The target was an SRPBCC family protein from Bacillaceae.

Target sequence: MIEIKNSVIIHSNKDQVFNYLCDFENFPYWNYSVSKVEKLNKTNNNGYELYGIYRNSSGPRYEEGFIKNLKRGERIVFTINGGWFPYEVEYNLSGKENKIELTNLARLYPNLIKYVPLLLAKNQLKRAVGQNLNVLKETLEQA

Starting antibody Fv, numbered sequentially along each chain: VH: QVQLVQSGAELKKPGASVKLSCKASGYTSTKLTSSWVKQATGQGLEWIGEILLFRGVTYYNEKFKGRATLTADKSTSTAYMELRSLRSEDSAVYFCARLDDDTEDTIWGTGTTVTVSS VL: DIQMTQSPSSLSASVGDRVTITCKASDHLVFGLAWYQQKPGQAPRLLISGFGGLGTGVPSRFSGSGTGKDYTLTISSLQPEDFATYYCQQYMSIPDTFGGGTKVEIK

The two are predicted to dock like this:
């Protein structure tokens, strides 16, 4: 397992930040490599609605995933049965009105073949996620 | 184990269309991308595009957008490439390739020769 | 588009030589740079996957290395069956692009 953490301060309403994040179909608007996210109108074995994720730049062309709202307003987990490797992205929201700390914690579960290349790319992945969080911040602060 | 069987050689006149096929045998993966690659005689490899076999989503090299159409029949594990408005520079060997994103195994077909002559 | 600049375009080597072939990407790749071998009249064969693993049935004398923009295929001890043309491919970003190829010839 490889773990990557990023944080950003968002000057916006906590509920607004949470509601924007939990709509998986918003991801193309702030994630550089994601071109589309769509509901698949089916569920996994645990009853979570499945989404298809499409890319046109960095990453696999197609992945499937689902969302858990582990604590409404505060914690969301995206579980991705990814095209190259499984991963989870956990978002935590904390802080006061108009000063929300958003933490992104990515957990990557590569097989043995993919582990070393992914570890060598860790800093590049951290920077890419950080850039995406900055776009998210700008998007939400302009609303 | 997995073999890609490509359709036979094609002789075409300028302005015609050609539709090439690529069928997998022994296929077991559910996450497939079927790619098409051009190689003119004595030249390198040029990516035409790909289709996500079970989702039907296509991606094209801009050079071929508007002339190439990728389709698939997932019930027969067959991918198709149609190339329209053929010109002499379209004479090449056309390979199909299947990439499994989970295993990163890439299997190539033996190629289909397309000849475009007046 | 990410261009792949492959060098050298050709080389001559003897059996037993250590051979290196390079590909330079015009932008950073995270993953998805593969290496292929192609003999005349044949389809390409996967040598090194996009994460650096050996393809099925590929001898351990082949290895891939590199990060970001600079990637290298190494043949540690050239064998008679290794005389072929070699290509890199990036499939990280659309459109997929290939290097121009490296023809390895017997000296």
């Amino acid at each position: 397992m490889i773990e990557i953490k990023n944080s950003v301060i968002i000057h916006s309403n906590k509920d607004q930040v949470f509601n924007y994040l939990c709509d998986f179909e918003n991801f193309p608007y702030w994630n550089y490599s994601v071109s589309k996210v769509e509901k698949l109108n089916k569920t996994n074995n645990n009853g979570y609605e499945l989404y298809g994720i499409y890319r046109n730049s960095s990453g696999p062309r197609y992945e499937e995933g689902f969302i858990k709202n582990l604590k409404r307003g505060e914690r969301i987990v995206f579980t991705i049965n990814g095209g190259w490797f499984p991963y989870e992205v956990e978002y935590n929201l904390s802080g006061k009105e108009n000063k929300i700390e958003l933490t992104n914690l990515a957990r990557l579960y590569p097989n043995l073949i993919k582990y070393v290349p992914l570890l060598l790319a860790k800093n590049q992945l951290k920077r890419a996620v950080g850039q995406n969080l900055n776009v998210l911040k700008e998007t939400l602060e302009q609303a | 184990q997995v073999q890609l069987v490509q359709s036979g050689a094609e002789l075409k006149k300028p302005g015609a269309s050609v539709k090439l096929s690529c069928k997998a045998s022994g296929y077991t993966s559910t996450k497939l991308t079927s790619s098409w690659v051009k190689q003119a005689t004595g030249q390198g490899l040029e990516w035409i595009g790909e289709i996500l076999l079970f989702r039907g989503v296509t991606y094209y090299n801009e050079k071929f957008k508007g002339r190439a159409t990728l389709t698939a029949d997932k019930s027969t594990s067959t991918a198709y490439m149609e190339l329209r408005s053929l010109r002499s520079e379209d004479s090449a060997v056309y390979f199909c390739a299947r990439l499994d994103d989970d295993t990163e195994d890439t299997i190539w077909g033996t190629g289909t020769t397309v000849t475009v002559s007046s | 588009d990410i261009q792949m600049t492959q060098s050298p375009s050709s080389l001559s080597a003897s059996v037993g030589d250590r051979v290196t072939i390079t590909c330079k990407a015009s932008d950073h790749l995270v993953f998805g740079l593969a290496w292929y071998q192609q003999k005349p009249g044949q389809a390409p064969r996967l040598l090194i996957s996009g994460f650096g693993g050996l393809g099925t049935g590929v001898p351990s004398r082949f290895s891939g290395s590199g990060t970001g923009k600079d990637y290298t295929l190494t043949i540690s001890s050239l064998q008679p069956e290794d005389f072929a043309t070699y290509y890199c491919q990036q499939y990280m970003s659309i459109p997929d692009t290939f290097g121009g190829g490296t023809k390895v010839e017997i000296k």

All structures and binding effects described here, however plausible, were computed rather than measured.

The first candidate carried light-chain I94V in CDR-L3, where isoleucine lay against target N56 and R61. It performed on a par with the starting design in silico and was not retained. Valine kept both contacts and made a backbone-to-backbone hydrogen bond with N56, suggesting that the extra methyl group of isoleucine was dispensable.

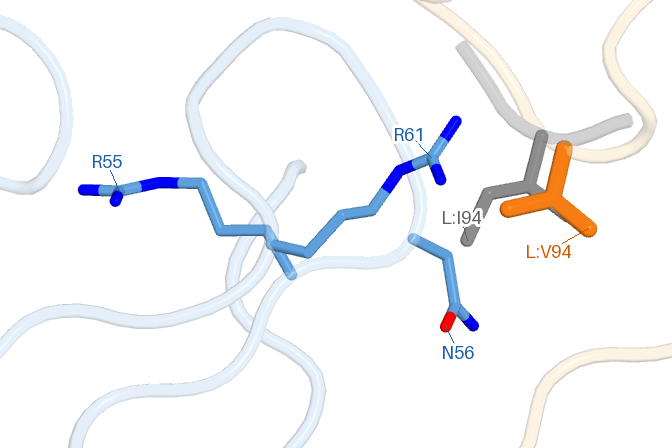
Light-chain I94V near target R55, N56 and R61, with the old side chain gray, the new one orange and target residues blue. Each close-up shows one of several predicted models, with close polar atoms joined by dashes; some don't hold up in repeat predictions, and the text doesn't count them.

Heavy-chain Y59D replaced a CDR-H2 tyrosine that hydrogen-bonded to the backbone of target R55 and R61 and rested against R61. This candidate greatly underperformed in silico, yielding no reliable pose. Aspartate probably lacked both the reach and the broad surface of tyrosine.

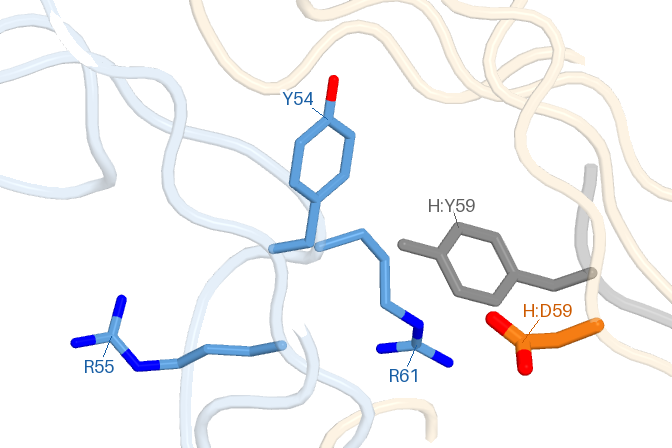
Heavy-chain Y59D with target Y54, R55 and R61.

Heavy-chain K31Y was next combined with light-chain V30T. The CDR-H1 lysine only grazed target N81, while the CDR-L1 valine sat against the helical target residue A121. The pair underperformed severely, and the complex could not be modelled with confidence. Either added bulk at heavy-chain 31 or a hydroxyl in the nonpolar light-chain contact might have been responsible.

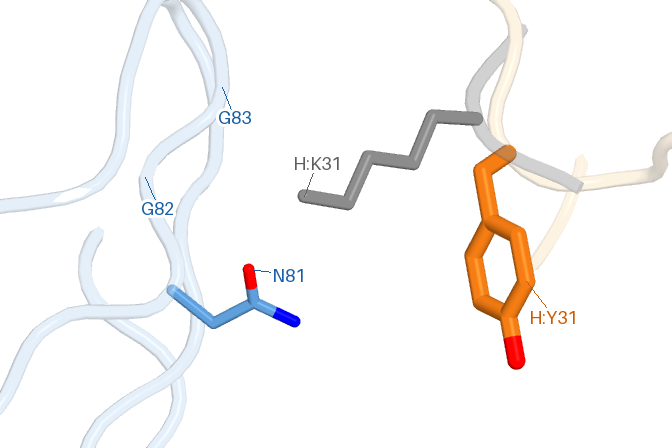
Heavy-chain K31Y, overlaid on the earlier pose, with target N81, G82 and G83.

Heavy-chain L52K altered a CDR-H2 leucine nestled against Y54 and Y62, two tyrosines on the target's strands. The candidate underperformed by a wide margin, with no dependable binding mode. Burying a charge against these rings, close to the positive target R61, was probably costly.

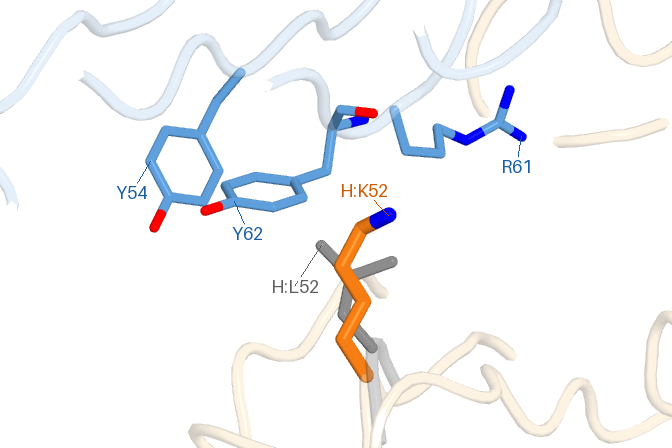
Heavy-chain L52K, overlaid on the earlier pose, with target Y54, R61 and Y62.

In the same loop, heavy-chain V57Y changed a valine that contacted target Y54. This candidate outperformed the starting design in silico and became the running best. Tyrosine preserved the Y54 contact, and neighbouring heavy-chain Y59 gained packing against target R55. The larger ring plausibly covered the strand surface more fully.

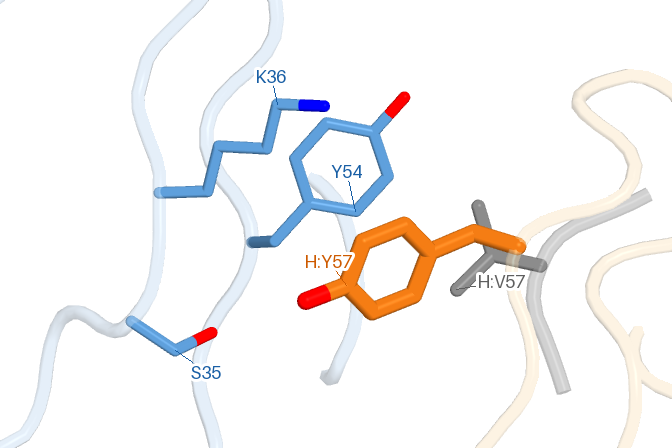
Heavy-chain V57Y with target S35, K36 and Y54.

Light-chain M92I exchanged a CDR-L3 methionine that lay against target S58 and shared a backbone hydrogen bond with it. The result was essentially level with the running best, which stood. Isoleucine kept both interactions and touched target W84, while heavy-chain Y59 reached target N56. A main-chain bond would be expected to survive such an exchange, and the added contacts apparently counted for little.

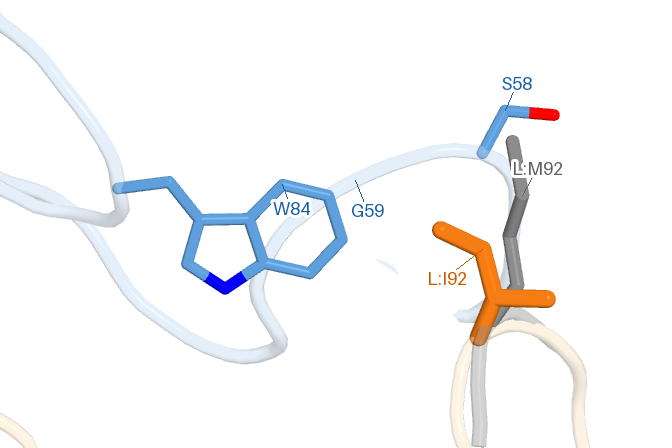
Light-chain M92I with target S58, G59 and W84.

The next candidate paired heavy-chain Y59F with light-chain G53R. The tyrosine packed against target R55 and R61 and bonded to their backbone, whereas the CDR-L2 glycine had no consistent target contact. The combination heavily underperformed in silico and produced no trustworthy pose. Phenylalanine lacked the hydrogen-bonding hydroxyl, a likely cause, although replacing glycine with a bulky cation could also have disturbed CDR-L2.

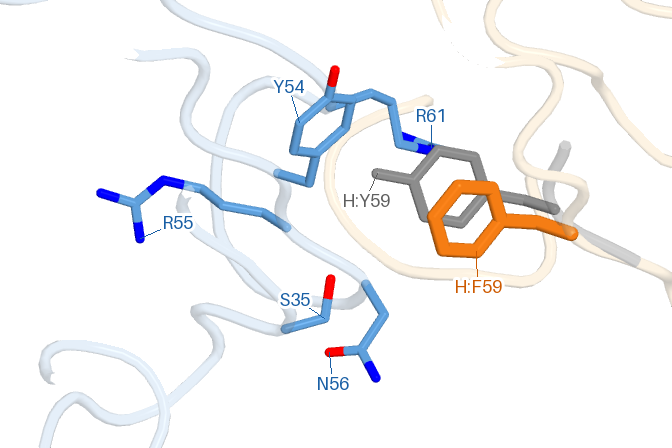
Heavy-chain Y59F with target S35, Y54, R55, N56 and R61.

Heavy-chain D101N was then tested with light-chain I94V. The CDR-H3 aspartate brushed target P60, G83 and W84; the isoleucine contacted target N56 and R61 and formed a backbone hydrogen bond with N56. Together the substitutions outperformed the running best, and both were carried forward. Valine retained the isoleucine's interactions, while asparagine made no persistent contact. Heavy-chain R55 and Y59 gained packing with target Y54 and N56 respectively, and heavy-chain E50 lost its packing with target R61. Since I94V alone had been neutral in the starting design, removing a charge beside a largely nonpolar patch may have helped, but D101N was never tested separately.

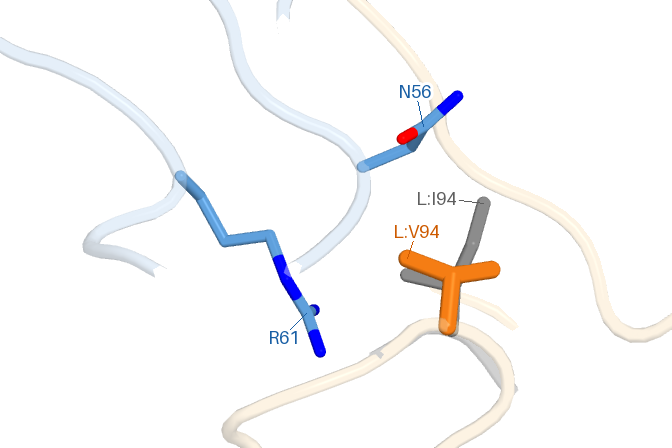
Light-chain I94V with target N56 and R61.

Light-chain Y91L replaced a CDR-L3 tyrosine whose backbone hydrogen-bonded to target R61. The candidate underperformed and was set aside. Leucine scarcely reached R61, and the bond disappeared. Because that bond came from the main chain, the ring had probably helped to hold the loop in position.

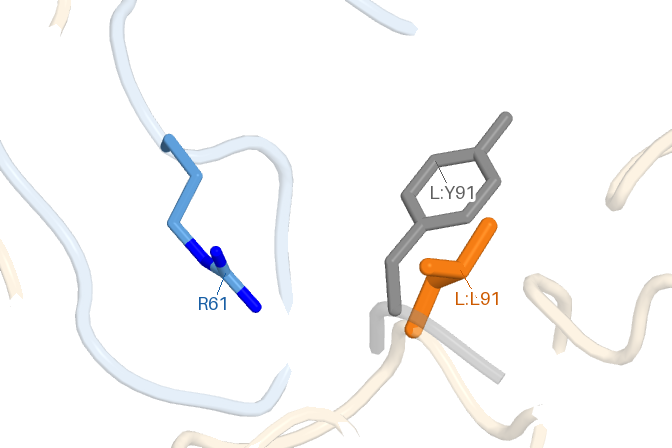
Light-chain Y91L with target R61.

Heavy-chain Y59D was tried again in the current running best, where the tyrosine touched target R55, N56 and R61 and retained its hydrogen bonds to the target backbone. In silico, it underperformed drastically. Aspartate merely skimmed N56, and heavy-chain F54 and R55 lost their contacts with target Y62 and Y54 respectively. A new salt bridge between heavy-chain K31 and target E64 did not compensate. The tyrosine therefore seemed to anchor the surrounding loop.

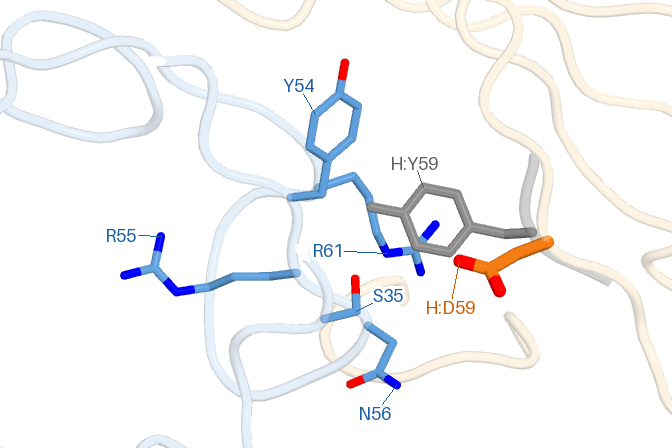
Heavy-chain Y59D with target S35, Y54, R55, N56 and R61.

Heavy-chain E50R/Y59A changed two CDR-H2 partners of target R61: a glutamate that formed a salt bridge with it, and the tyrosine that packed against it and bonded to its backbone. This candidate underperformed sharply, leaving the pose uncertain. Arginine would have set like charges together, and alanine removed both ring and hydroxyl; either might have sufficed.

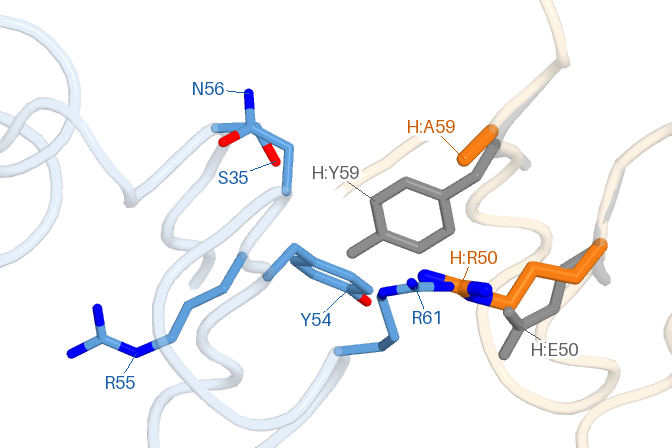
Heavy-chain E50R/Y59A, overlaid on the earlier pose, with target S35, Y54, R55, N56 and R61.

In heavy-chain L52R/Y57R, the original leucine contacted target Y54 and Y62, while the tyrosine by then lay against target K36 and Y54 and hydrogen-bonded to S35. The double substitution greatly underperformed, and no credible complex emerged. Two cations were probably ill suited to an aromatic patch flanked by target K36 and R61, consistent with the L52K result.

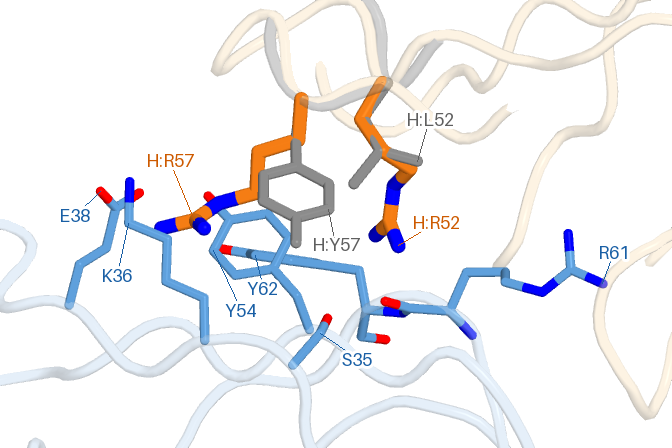
Heavy-chain L52R/Y57R, overlaid on the earlier pose, with target S35, K36, E38, Y54, R61 and Y62.

Heavy-chain R55L replaced a CDR-H2 arginine that formed a salt bridge with target E38, hydrogen-bonded to Y54 and lay across Y54 and Y62. It underperformed the running best by a large margin. Of these partners, leucine kept only Y62. Heavy-chain E50 regained packing with target R61, but heavy-chain F54 and Y57 and light-chain V30 lost contact with target Y62, K36 and L118 respectively. Hydrophobic contact alone apparently could not replace the arginine's polar interactions.

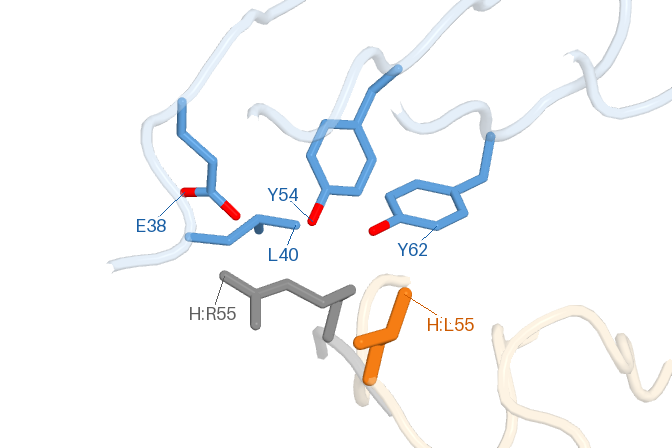
Heavy-chain R55L with target E38, L40, Y54 and Y62.

Light-chain F31E/S93L involved a CDR-L1 phenylalanine lodged among target W84, F85, K114, P117 and L118, and a CDR-L3 serine beside target S57. The candidate badly underperformed in silico and could not be placed reliably. A carboxylate in that mostly hydrophobic site was the more obvious liability, though leucine might also have crowded the target loop.

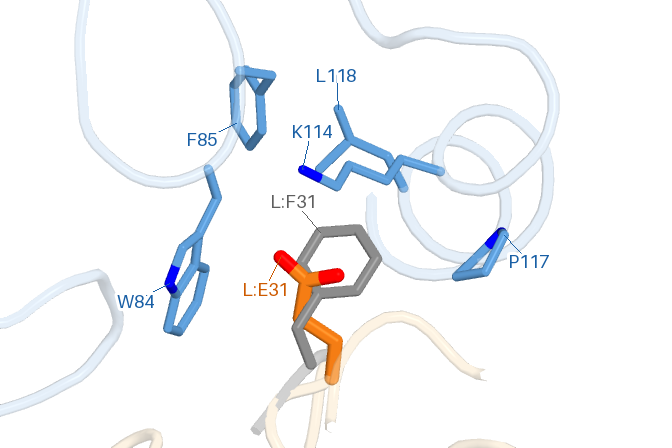
Light-chain F31E, overlaid on the earlier pose, with target W84, F85, K114, P117 and L118.

Heavy-chain R55N was paired with light-chain Y91G, changing the arginine that engaged target E38, Y54 and Y62 and the tyrosine whose backbone bonded to target R61. This pair underperformed steeply, without a well-defined pose. Asparagine could not supply the salt bridge, and glycine probably loosened CDR-L3. Both readings agreed with the earlier leucine substitutions, but their contributions could not be separated.

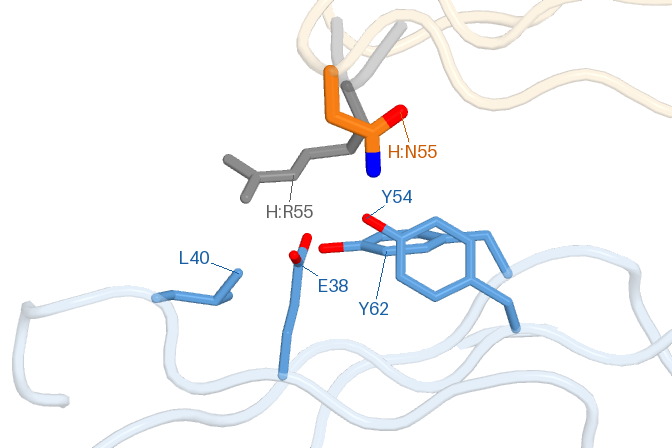
Heavy-chain R55N, overlaid on the earlier pose, with target E38, L40, Y54 and Y62.

Heavy-chain L52I was combined with light-chain M92Y. The leucine rested on target Y54 and Y62; the methionine touched target S58 and W84 and shared a backbone hydrogen bond with S58. The candidate outperformed the running best in silico and replaced it. Both new residues preserved those interactions, with isoleucine also reaching target R61 and tyrosine adding a hydrogen bond to S58. Light-chain Y91 gained contact with target W84, although heavy-chain F54, Y57 and Y59 lost their interactions with target Y62, S35 and N56 respectively. Closer packing around R61 and W84 plausibly explained the gain, which could not be assigned to either substitution alone.

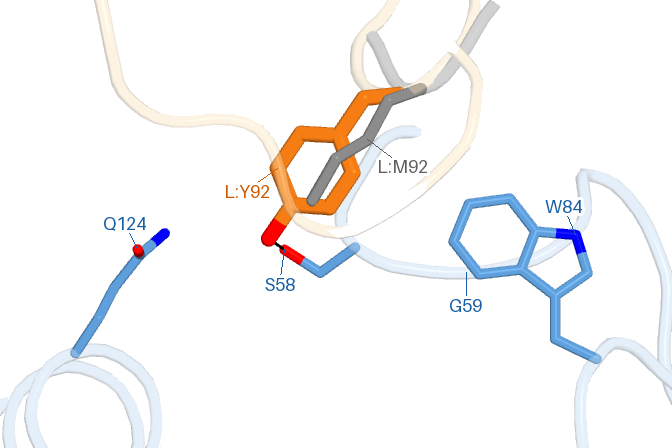
Light-chain M92Y with target S58, G59, W84 and Q124.

This candidate was the best overall. Carrying heavy-chain L52I/V57Y/D101N and light-chain M92Y/I94V, it far outperformed the starting design in silico and had a confidently predicted interface.

Final sequence: VH: QVQLVQSGAELKKPGASVKLSCKASGYTSTKLTSSWVKQATGQGLEWIGEIILFRGYTYYNEKFKGRATLTADKSTSTAYMELRSLRSEDSAVYFCARLDNDTEDTIWGTGTTVTVSS VL: DIQMTQSPSSLSASVGDRVTITCKASDHLVFGLAWYQQKPGQAPRLLISGFGGLGTGVPSRFSGSGTGKDYTLTISSLQPEDFATYYCQQYYSVPDTFGGGTKVEIK

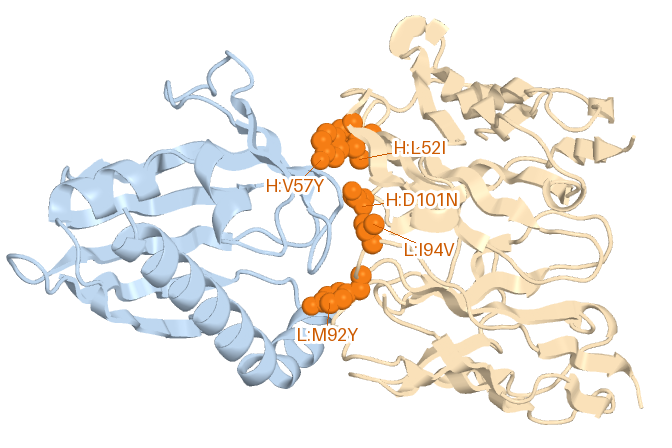
The final complex, with the target pale blue, the binder pale orange and side chains differing from the start as orange spheres.

The predictions favored a binder that surrounded target R61 with acidic partners at heavy-chain E50 and light-chain D96, supported by tyrosines at heavy-chain 59 and light-chain 91. Along the target's strands, they favored a branched hydrophobic residue at heavy-chain 52 against Y54 and Y62, tyrosine at heavy-chain 57, and arginine at heavy-chain 55 to meet E38. Target W84 and the nearby helix were covered by light-chain F31, F51 and Y92, with heavy-chain E104 pairing with target K114. Light-chain 92 and 94 bonded to target S58 and N56 through their backbones and tolerated some side-chain variation. The predictions argued against positive charge at heavy-chain 52, against replacing heavy-chain R55, heavy-chain Y59 or light-chain Y91 with smaller residues and, on the weaker evidence of paired substitutions, against reversing the charge of heavy-chain E50 or putting an acid in place of light-chain F31.